# Shaping a minibinder against a DUF3805 domain-containing protein

A phenylalanine on a target helix was the landmark of this site, a greasy ring within reach of both helices of a 63-residue minibinder. The target was a DUF3805 domain-containing protein from Bacteroidota, possibly a single domain of it. All structures and binding effects described here were predicted, not measured.

Target sequence: MRHLISLLLLTGSILQLHAQDPQKVAISTTGCTVEVFCLPGRFDVYDLEDGSTVYADDCEKDGVTYGIYCIRLKNPVTDLKAAEDTMITYLDFLKLDYGIVKGKGYDKGHKLKKDDNTRGIYDTWEDVDKNKWKVKAWTNGNFICVLHVHSNKELPEKKTEIFLEGLRFPGMTNNK

Starting binder: MRLKPDPFAPSPDYPEFIAESIIALIERRGERGAIDPEDARDKAAAVQEEADEFIEAIREARQ

In silico complex, binder last:
């Protein structure tokens, strides 16, 4: 009994030693979750004229900003190729908001946890202040979610990967 | 989705809708002071201009 408790404390200590383990957070009432390294607080939630809903927030930890922009589409895009093109338009407009001046180019065809009912786009950007950005947009046709990480320093590769890949749509299993 | 008579382009309403969603984000950030309100206005205008160019390109393709 004490030996098993000590092992549990050691595994908890491993989590404490890394101090960087993500926390799973719900995106408001959407049923979507993200894995974050700082609490984004209360998501900014607002409706659009067509009945779609936007969920947005960001947070900063250790000089790194983690951002979430998610829209629940009133009228889903059932063709995933068309949904991928829609994500490109979202990314193009977000570049204007973020002041992006350089980009490597949209790397298309990603699948979230290899789920065939998803599509993802990855890119790397540089903004007007020479901050470095890594961005991943994900869709299942019902949602379009854009996750970004940026900093004026080199991005933490492991945390960045965990965050950008950590989105789960409603009904997705964590076993993948 | 069926839209006639456009054989190639997605619905022109889609770029306007996408722009609305991003503009609303920018404007709310300006209202809350997360970014400078004047900067928010400039960014929103840039998104609107990009969307208008996109919509115009689709309309020209229909002609």
């Amino acid at each position: 009994m004490r030996h098993l408790i000590s092992l549990l404390l050691l595994t908890g200590s491993i989590l404490q030693l890394h101090a960087q383990d993500p926390q799973k957070v719900a995106i408001s009432t959407t049923g979507c979750t993200v894995e974050v390294f700082c609490l984004p607080g209360r998501f900014d939630v607002y409706d659009l004229e067509d009945g779609s809903t936007v969920y947005a927030d960001d947070c900063e930890k250790d000089g790194v900003t983690y951002g979430i922009y998610c829209i629940r589409l009133k009228n889903p895009v059932t063709d995933l190729k068309a949904a991928e093109d829609t994500m490109i338009t979202y990314l193009d407009f977000l570049k204007l908001d973020y002041g992006i001046v350089k980009g490597k180019g949209y790397d298309k065809g990603h699948k979230l946890k290899k789920d065939d009912n998803t599509r993802g786009i990855y890119d790397t950007w540089e903004d007007v202040d020479k901050n470095k950005w890594k961005v991943k947009a994900w869709t299942n046709g019902n949602f379009i979610c854009v996750l970004h990480v940026h900093s004026n320093k080199e991005l933490p590769e492991k945390k960045t990967e965990i965050f950008l890949e950590g989105l789960r749509f409603p009904g997705m299993t964590n076993n993948k | 989705m069926r839209l006639k008579p456009d054989p190639f382009a997605p619905s022109p309403d889609y770029p306007e809708f996408i722009a609305e969603s991003i503009i609303a984000l920018i404007e709310r950030r300006g209202e809350r002071g997360a970014i400078d309100p004047e900067d928010a206005r400039d960014k929103a205008a840039a998104v609107q201009e990009e969307a208008d160019e996109f919509i115009e390109a689709i309309r020209e393709a229909r002609q």

That phenylalanine, Phe93, shared the target's helical surface with Thr89, Tyr90, Leu96 and Asp97. Alongside lay strands bearing Asp44, Tyr46, Leu48, Tyr69 and Ile71. The binder's first helix touched both surfaces, while its second met the helical side. All mutations were made in the binder, and each design was built on and compared with the best design so far.

## 1. p.Glu50Ile

Glu50, on the binder's second helix, lay against the target's Phe93 and Leu96. With isoleucine there, computed binding went down, and the starting design was kept. No reliable pose emerged. Although those neighbours are hydrophobic, a short, branched side chain may have reached them less easily than glutamate's flexible stem.

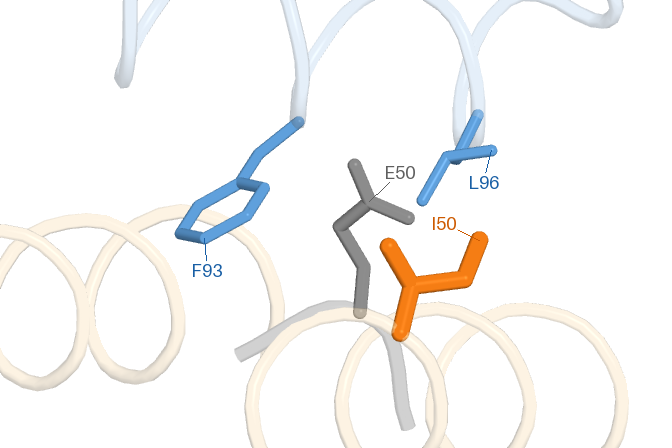
p.Glu50Ile overlaid on the earlier pose, with the old side chain in gray, the new one in orange and target Phe93 and Leu96 in blue. The close-ups each come from a single predicted structure, whose polar contacts are dashed; only those that persist from model to model count as bonds in the text.

## 2. p.Ala24Trp + p.Lys43Leu

Ala24 sat against target Tyr46, while Lys43 touched target Asp97 and hydrogen-bonded to its backbone. The pair underperformed badly in silico and was dropped. The binder could not be placed with confidence. Tryptophan may have been too large for alanine's space, and leucine cannot make lysine's hydrogen bond, so either could have been responsible.

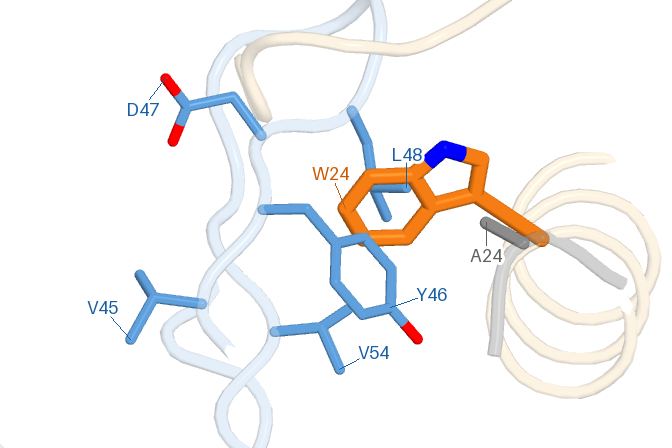
p.Ala24Trp overlaid on the earlier pose, near target Tyr46, Leu48 and Val54.

## 3. p.Leu25Val

Leu25, on the first helix, rested on target Tyr69 and made a backbone hydrogen bond to target Tyr46. Computed binding went up with valine, making this the best design so far. Val25 touched the target's Ala56 and Tyr69, while binder Arg32 stopped packing against target Asp44 but kept the salt bridge. The shorter side chain probably let the helix sit more comfortably against the strands.

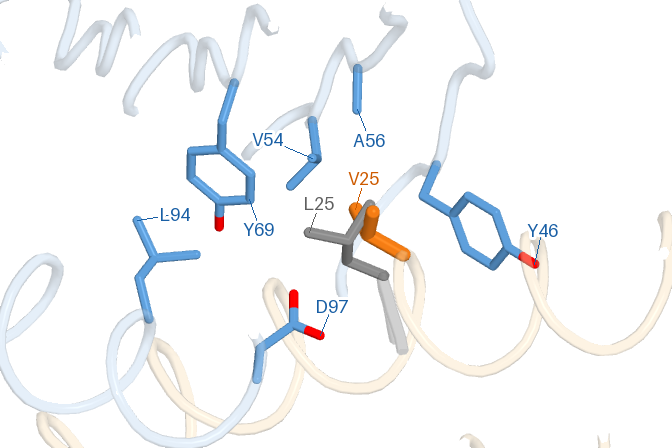
p.Leu25Val among target Tyr46, Val54, Ala56 and Tyr69.

## 4. p.Ala24Glu + p.Arg32Tyr

Ala24 faced target Tyr46, and Arg32 formed its salt bridge with target Asp44. Replacing both sent computed binding sharply down, and neither mutation was retained. There was no trustworthy pose to inspect, but adding an acid and removing a positive charge would be expected to suit these acidic strands poorly.

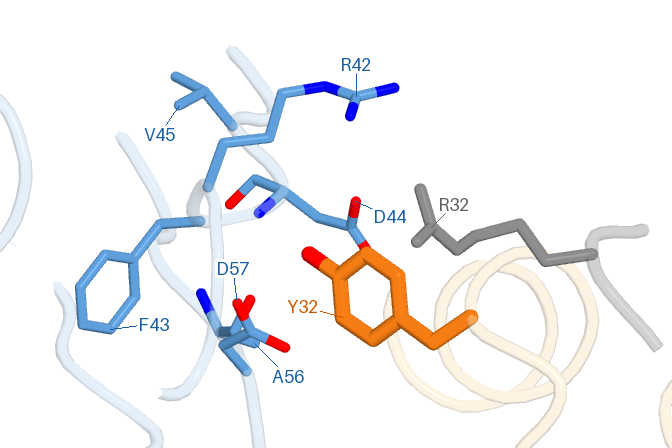
p.Arg32Tyr superimposed on the earlier pose, near target Arg42, Asp44 and Asp57.

## 5. p.Phe17Met

The ring of Phe17 lay against the target's Leu48, Asp50, Ser52 and Leu73. The methionine design outperformed its parent by a wide margin in silico, so Met17 was carried forward with Val25.

Met17 contacted target Leu48, Asp50 and Ile71. Binder Pro10 and Tyr14 gained contacts with target Ala82 and Thr89, respectively, although binder Ser21 and Ile22 lost theirs with target Tyr69. A flexible thioether chain can follow a surface that a rigid ring cannot, which plausibly improved the fit where strand met loop.

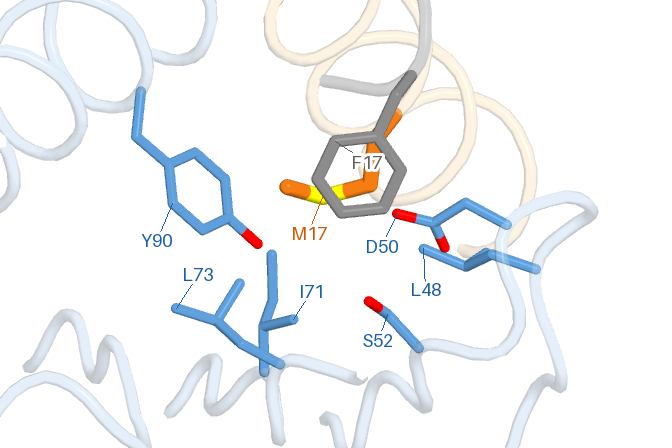
p.Phe17Met among target Leu48, Asp50, Ile71 and Leu73.

## 6. p.Lys43Leu + p.Phe54Trp

Both positions were on the second helix, where Lys43 hydrogen-bonded to the backbone of target Asp97 and Phe54 leaned on target Thr89 and Phe93. Computed binding went down steeply, and the design was set aside. Its pose was uncertain. A lost hydrogen bond or an oversized ring could explain the result; p.Lys43Leu had also featured in design 2, but in neither case alone.

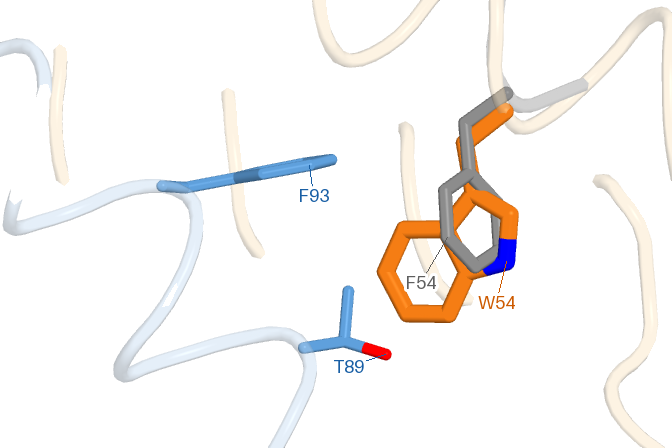
p.Phe54Trp overlaid on the earlier pose, beside target Thr89 and Phe93.

## 7. p.Ala46Ile + p.Phe54Asp

Binder Ala46 only grazed target Leu96, whereas Phe54 rested on target Thr89 and Phe93. This design greatly underperformed in silico and was discarded. No dependable complex was predicted. Putting a carboxylate beside an aromatic face seemed the likelier problem, though isoleucine's added bulk could have contributed.

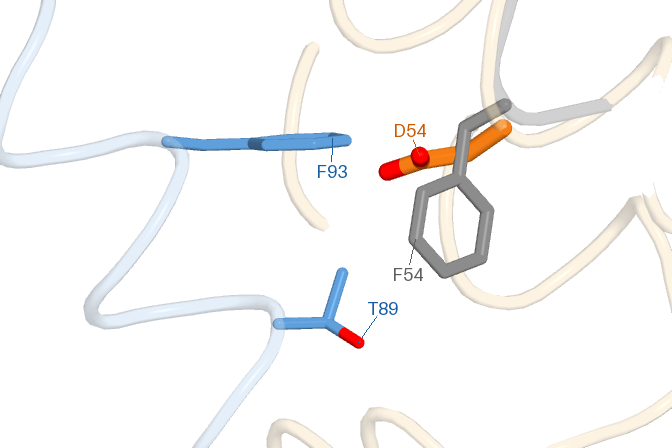
p.Phe54Asp placed on the earlier pose, beside target Thr89 and Phe93.

## 8. p.Pro15Asn + p.Ala19Ile

Pro15 and Ala19, a turn apart on the first helix, both touched target Phe93. Computed binding went down, leaving the best design so far unchanged. Asn15 hydrogen-bonded to target Thr89 and Ile19 met Phe93, but binder Ile18 lost contact with that ring. Binder Tyr14 moved from target Thr89 to Asn75 and Val77. Extra bulk or polarity may have disturbed the packing around Phe93.

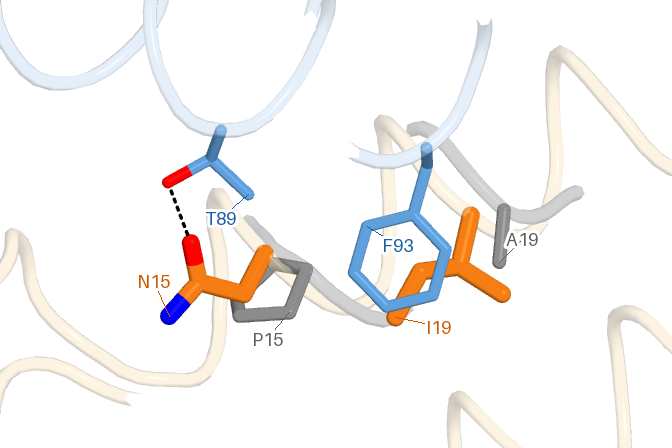
p.Pro15Asn + p.Ala19Ile with target Thr89 and Phe93.

## 9. p.Met17His + p.Glu50Met

Met17 contacted target Leu48, Asp50 and Ile71, and the binder's Glu50 lay along target Phe93 and Leu96. The combination underperformed severely in silico and was not kept. His17 hydrogen-bonded to target Asp50 but gave up Leu48 and Ile71, while Met50 retained glutamate's partners and added target Asp92. That pointed to lost hydrophobic packing at position 17, although the mutations were not separated.

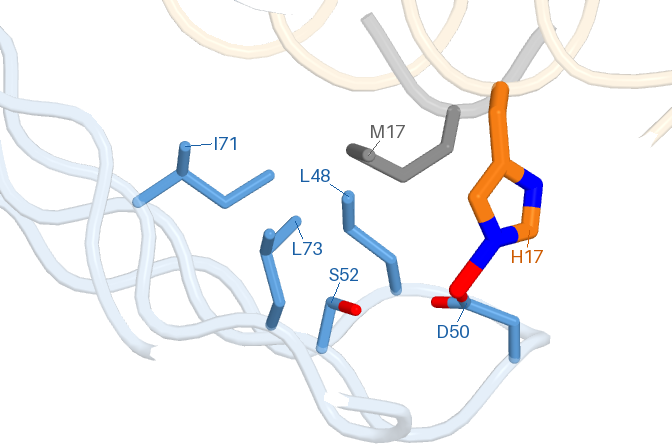
p.Met17His among target Leu48, Asp50 and Ile71.

## 10. p.Glu20Tyr + p.Arg29Lys

Glu20 touched target Leu48 and Glu49, hydrogen-bonding to the latter's backbone despite their like charges. Arg29 paired with target Asp97. Computed binding went far down, and both original residues stayed. Tyr20 kept only the Leu48 contact, whereas Lys29 preserved the salt bridge. The backbone hydrogen bond may have been worth more than relief from repulsion, though lysine could also have carried a cost.

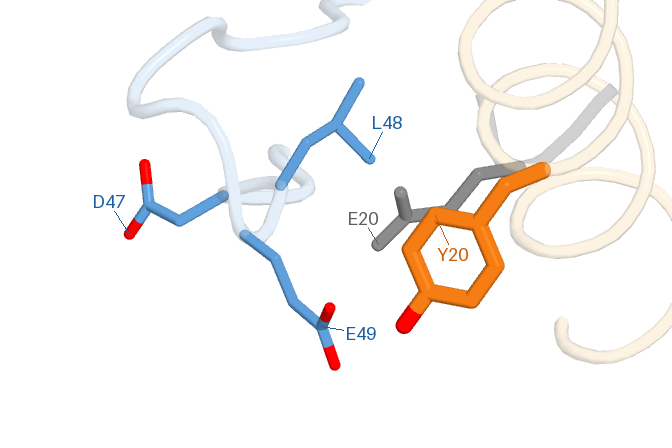
p.Glu20Tyr beside target Asp47, Leu48 and Glu49.

## 11. p.Met17Phe + p.Arg28Lys

Met17 reached target Leu48, Asp50 and Ile71, while Arg28 lay on target Tyr46 and formed a salt bridge with Asp44. In silico, this design underperformed heavily and went no further. The restored Phe17 touched only Asp50, and Lys28 contacted Asp44 and Tyr46 without the bridge. Given design 5, the ring's return probably explained much of the loss.

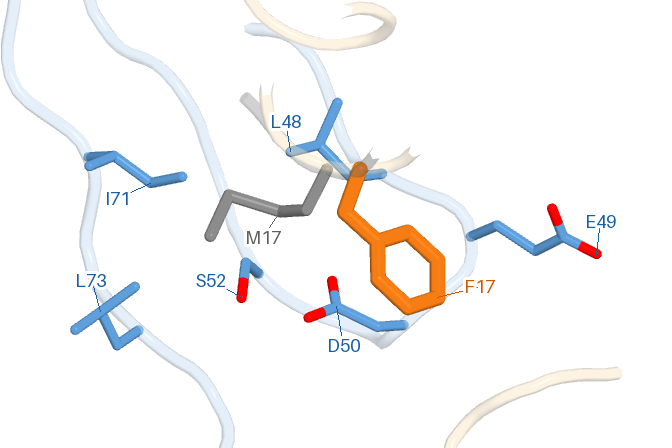
p.Met17Phe among target Leu48, Asp50, Ile71 and Leu73.

## 12. p.Pro15Ala + p.Arg62Ser

Pro15 rested on target Phe93, and Arg62, near the binder's C terminus, had no consistent target partner. Computed binding was essentially unchanged, and the mutations were not adopted. Ala15 merely brushed Phe93, Ser62 found no steady partner, and binder Tyr14 again shifted to target Asn75 and Val77. Proline's ring therefore seemed dispensable.

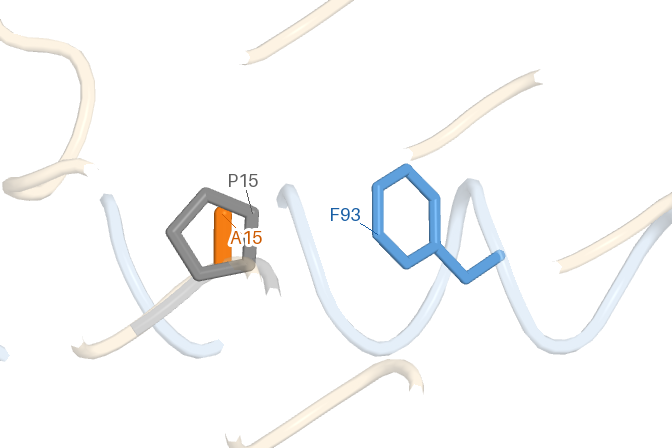
p.Pro15Ala beside target Phe93.

## 13. p.Val25Leu

Val25 now nestled against the target's Tyr46, Ala56 and Tyr69. Restoring leucine drove computed binding down sharply, so valine remained. Leu25 traded target Tyr46 for Val54, and binder Ser21 lost its own contact with Val54. Binder Pro10 also left target Ala82. Together with design 3, this suggested a space too snug for an extra methylene.

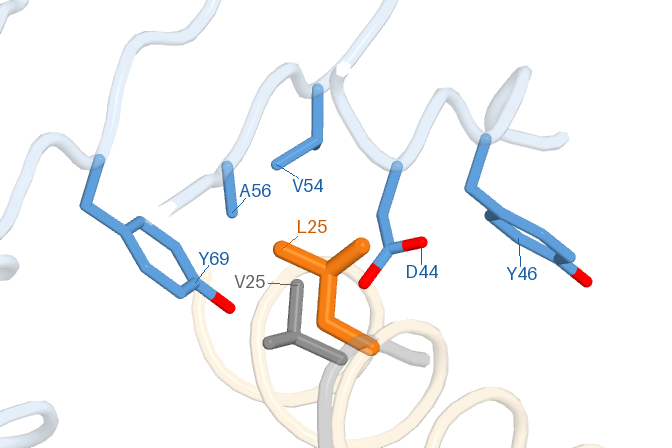
p.Val25Leu among target Tyr46, Val54, Ala56 and Tyr69.

## 14. p.Arg28Lys + p.Arg32Lys

Both arginines formed salt bridges with target Asp44, and Arg28 also lay on target Tyr46. The lysine pair underperformed in silico and was left behind. Lys32 held its bridge, but Lys28 kept only the Tyr46 contact. Since charge was conserved, arginine's longer reach and broader hydrogen-bonding group may have made the difference.

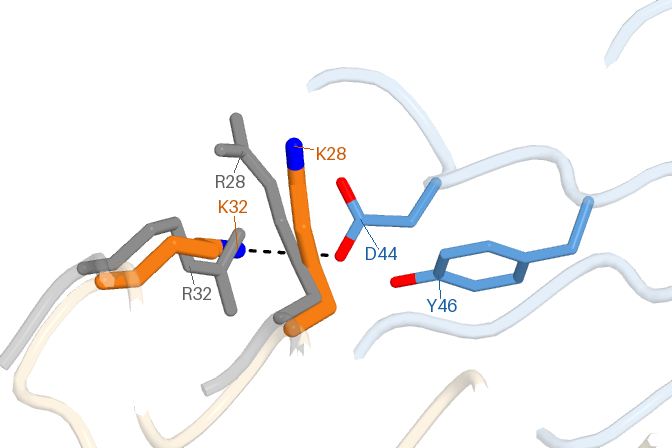
p.Arg28Lys + p.Arg32Lys with target Asp44 and Tyr46.

## 15. p.Ile26Asn

Ile26, on the first helix, pressed against target Asp97. With asparagine, computed binding went down a long way, and isoleucine was retained. The binder shifted, leaving Asn26 in glancing contact with target Asp129. Binder Tyr14 lost target Thr89, and binder Glu50 lost target Phe93. Such distant changes suggested that Ile26 helped set the lie of the whole binder.

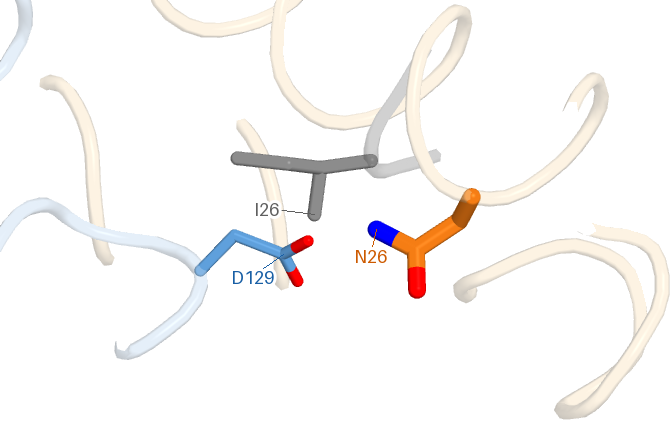
p.Ile26Asn near target Asp129, with the old binder overlaid on the new pose.

## 16. p.Tyr14Ser + p.Arg29Met

Tyr14 lay across target Thr86 and Thr89, and Arg29 made a salt bridge with target Asp97. This pair underperformed by a large margin in silico and was dropped. The pose could not be trusted. Serine lacks the aromatic surface and methionine the charge, so either end of the first helix may have lost support.

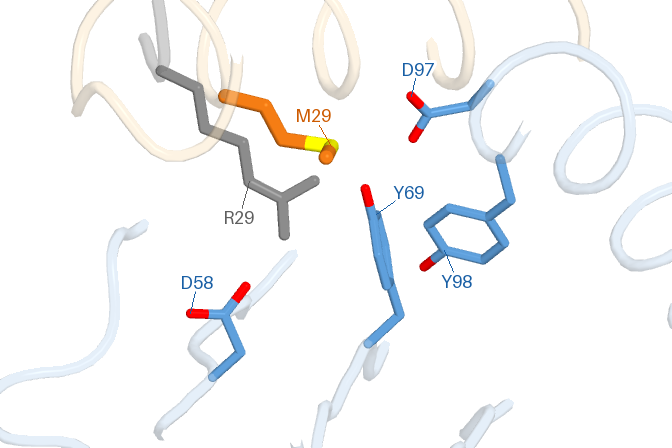
p.Arg29Met superimposed on the earlier pose, near target Asp58, Tyr69, Asp97 and Tyr98.

## 17. p.Ile26Leu

Here Ile26, the neighbour of target Asp97, was exchanged for its isomer. Computed binding went down drastically, and Ile26 stayed. With no reliable pose, contacts could not explain the loss. Since leucine and asparagine both fared poorly, isoleucine's β-branched shape probably mattered beyond its hydrophobicity.

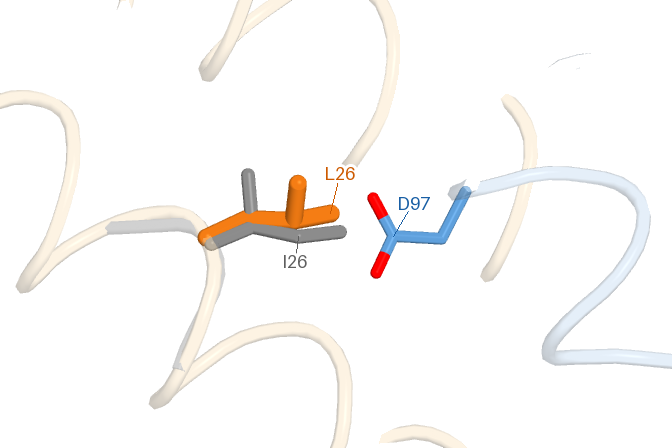
p.Ile26Leu overlaid on the earlier pose, beside target Asp97.

## 18. p.Pro15Val + p.Ala34Asp

Pro15 touched target Phe93, while Ala34, in a binder loop, made no lasting target contact. The design outperformed its parent in silico and became the best design so far, with both mutations carried forward.

Val15 sat against Phe93, which binder Ala19 no longer touched. Binder Pro10 moved from target Ala82 to Thr89, and binder Tyr14 left Thr89 to meet target Val77 and hydrogen-bond to the Asn75 backbone. That tyrosine shift had also occurred in designs 8 and 12, so it was not sufficient. Valine may have suited the ring better, but an indirect effect of Asp34, which found no steady target partner, remained possible.

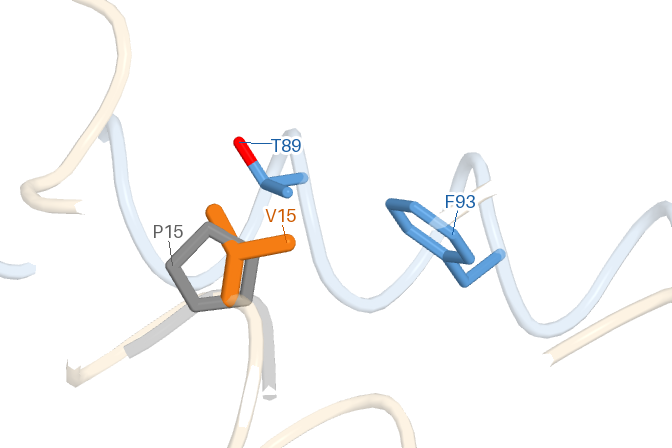
p.Pro15Val beside target Thr89 and Phe93.

## 19. p.Arg28Glu + p.Phe54Arg

Arg28 lay on target Tyr46, and Phe54 on target Thr89 and Phe93. Computed binding went down steeply, and neither mutation was kept. No convincing pose was found. Glu28 may have been repelled by target Asp44, while Arg54 would have brought a charge to a largely nonpolar contact.

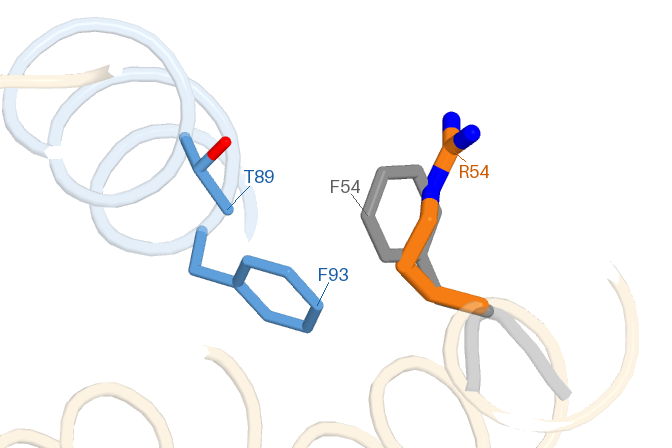
p.Phe54Arg placed on the earlier pose, beside target Thr89 and Phe93.

## The overall best design and what the target wants

The best of the series was design 18, carrying p.Pro15Val + p.Phe17Met + p.Leu25Val + p.Ala34Asp. It far outperformed the starting binder in silico, and its interface was predicted with confidence.

Final binder: MRLKPDPFAPSPDYVEMIAESIIAVIERRGERGDIDPEDARDKAAAVQEEADEFIEAIREARQ

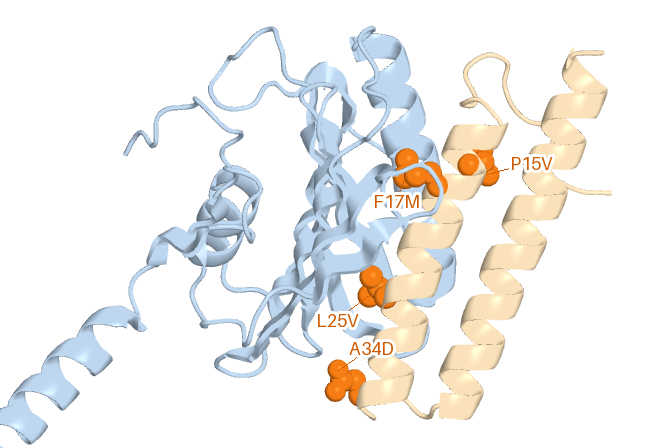
The whole final complex, with the target in pale blue, the binder in pale orange and side chains that differ from the start as orange spheres.

The predictions favored a largely nonpolar collar around target Phe93, supplied by binder Val15, Ile18, Ile22, Ala51, Phe54 and probably the stem of Glu50. The clearest preferences, each isolated by a single mutation, concerned shape. They were flexible methionine at binder position 17 against target Leu48 and Ile71, compact valine at 25 against target Tyr46 and Tyr69, and isoleucine at 26 beside target Asp97. Glutamate was also preferred to isoleucine at binder position 50.

Around that core, the models favored keeping binder Glu20 for the backbone of target Glu49, binder Arg28 and Arg32 near target Tyr46 and Asp44, and binder Lys43 for target Asp97, along with an aromatic Tyr14 and a small Ala24. These preferences were less certain because they came from paired mutations, as was the case against a charge or a larger ring at binder position 54. Above all, the predictions argued against phenylalanine at 17, leucine at 25, and either leucine or asparagine at 26.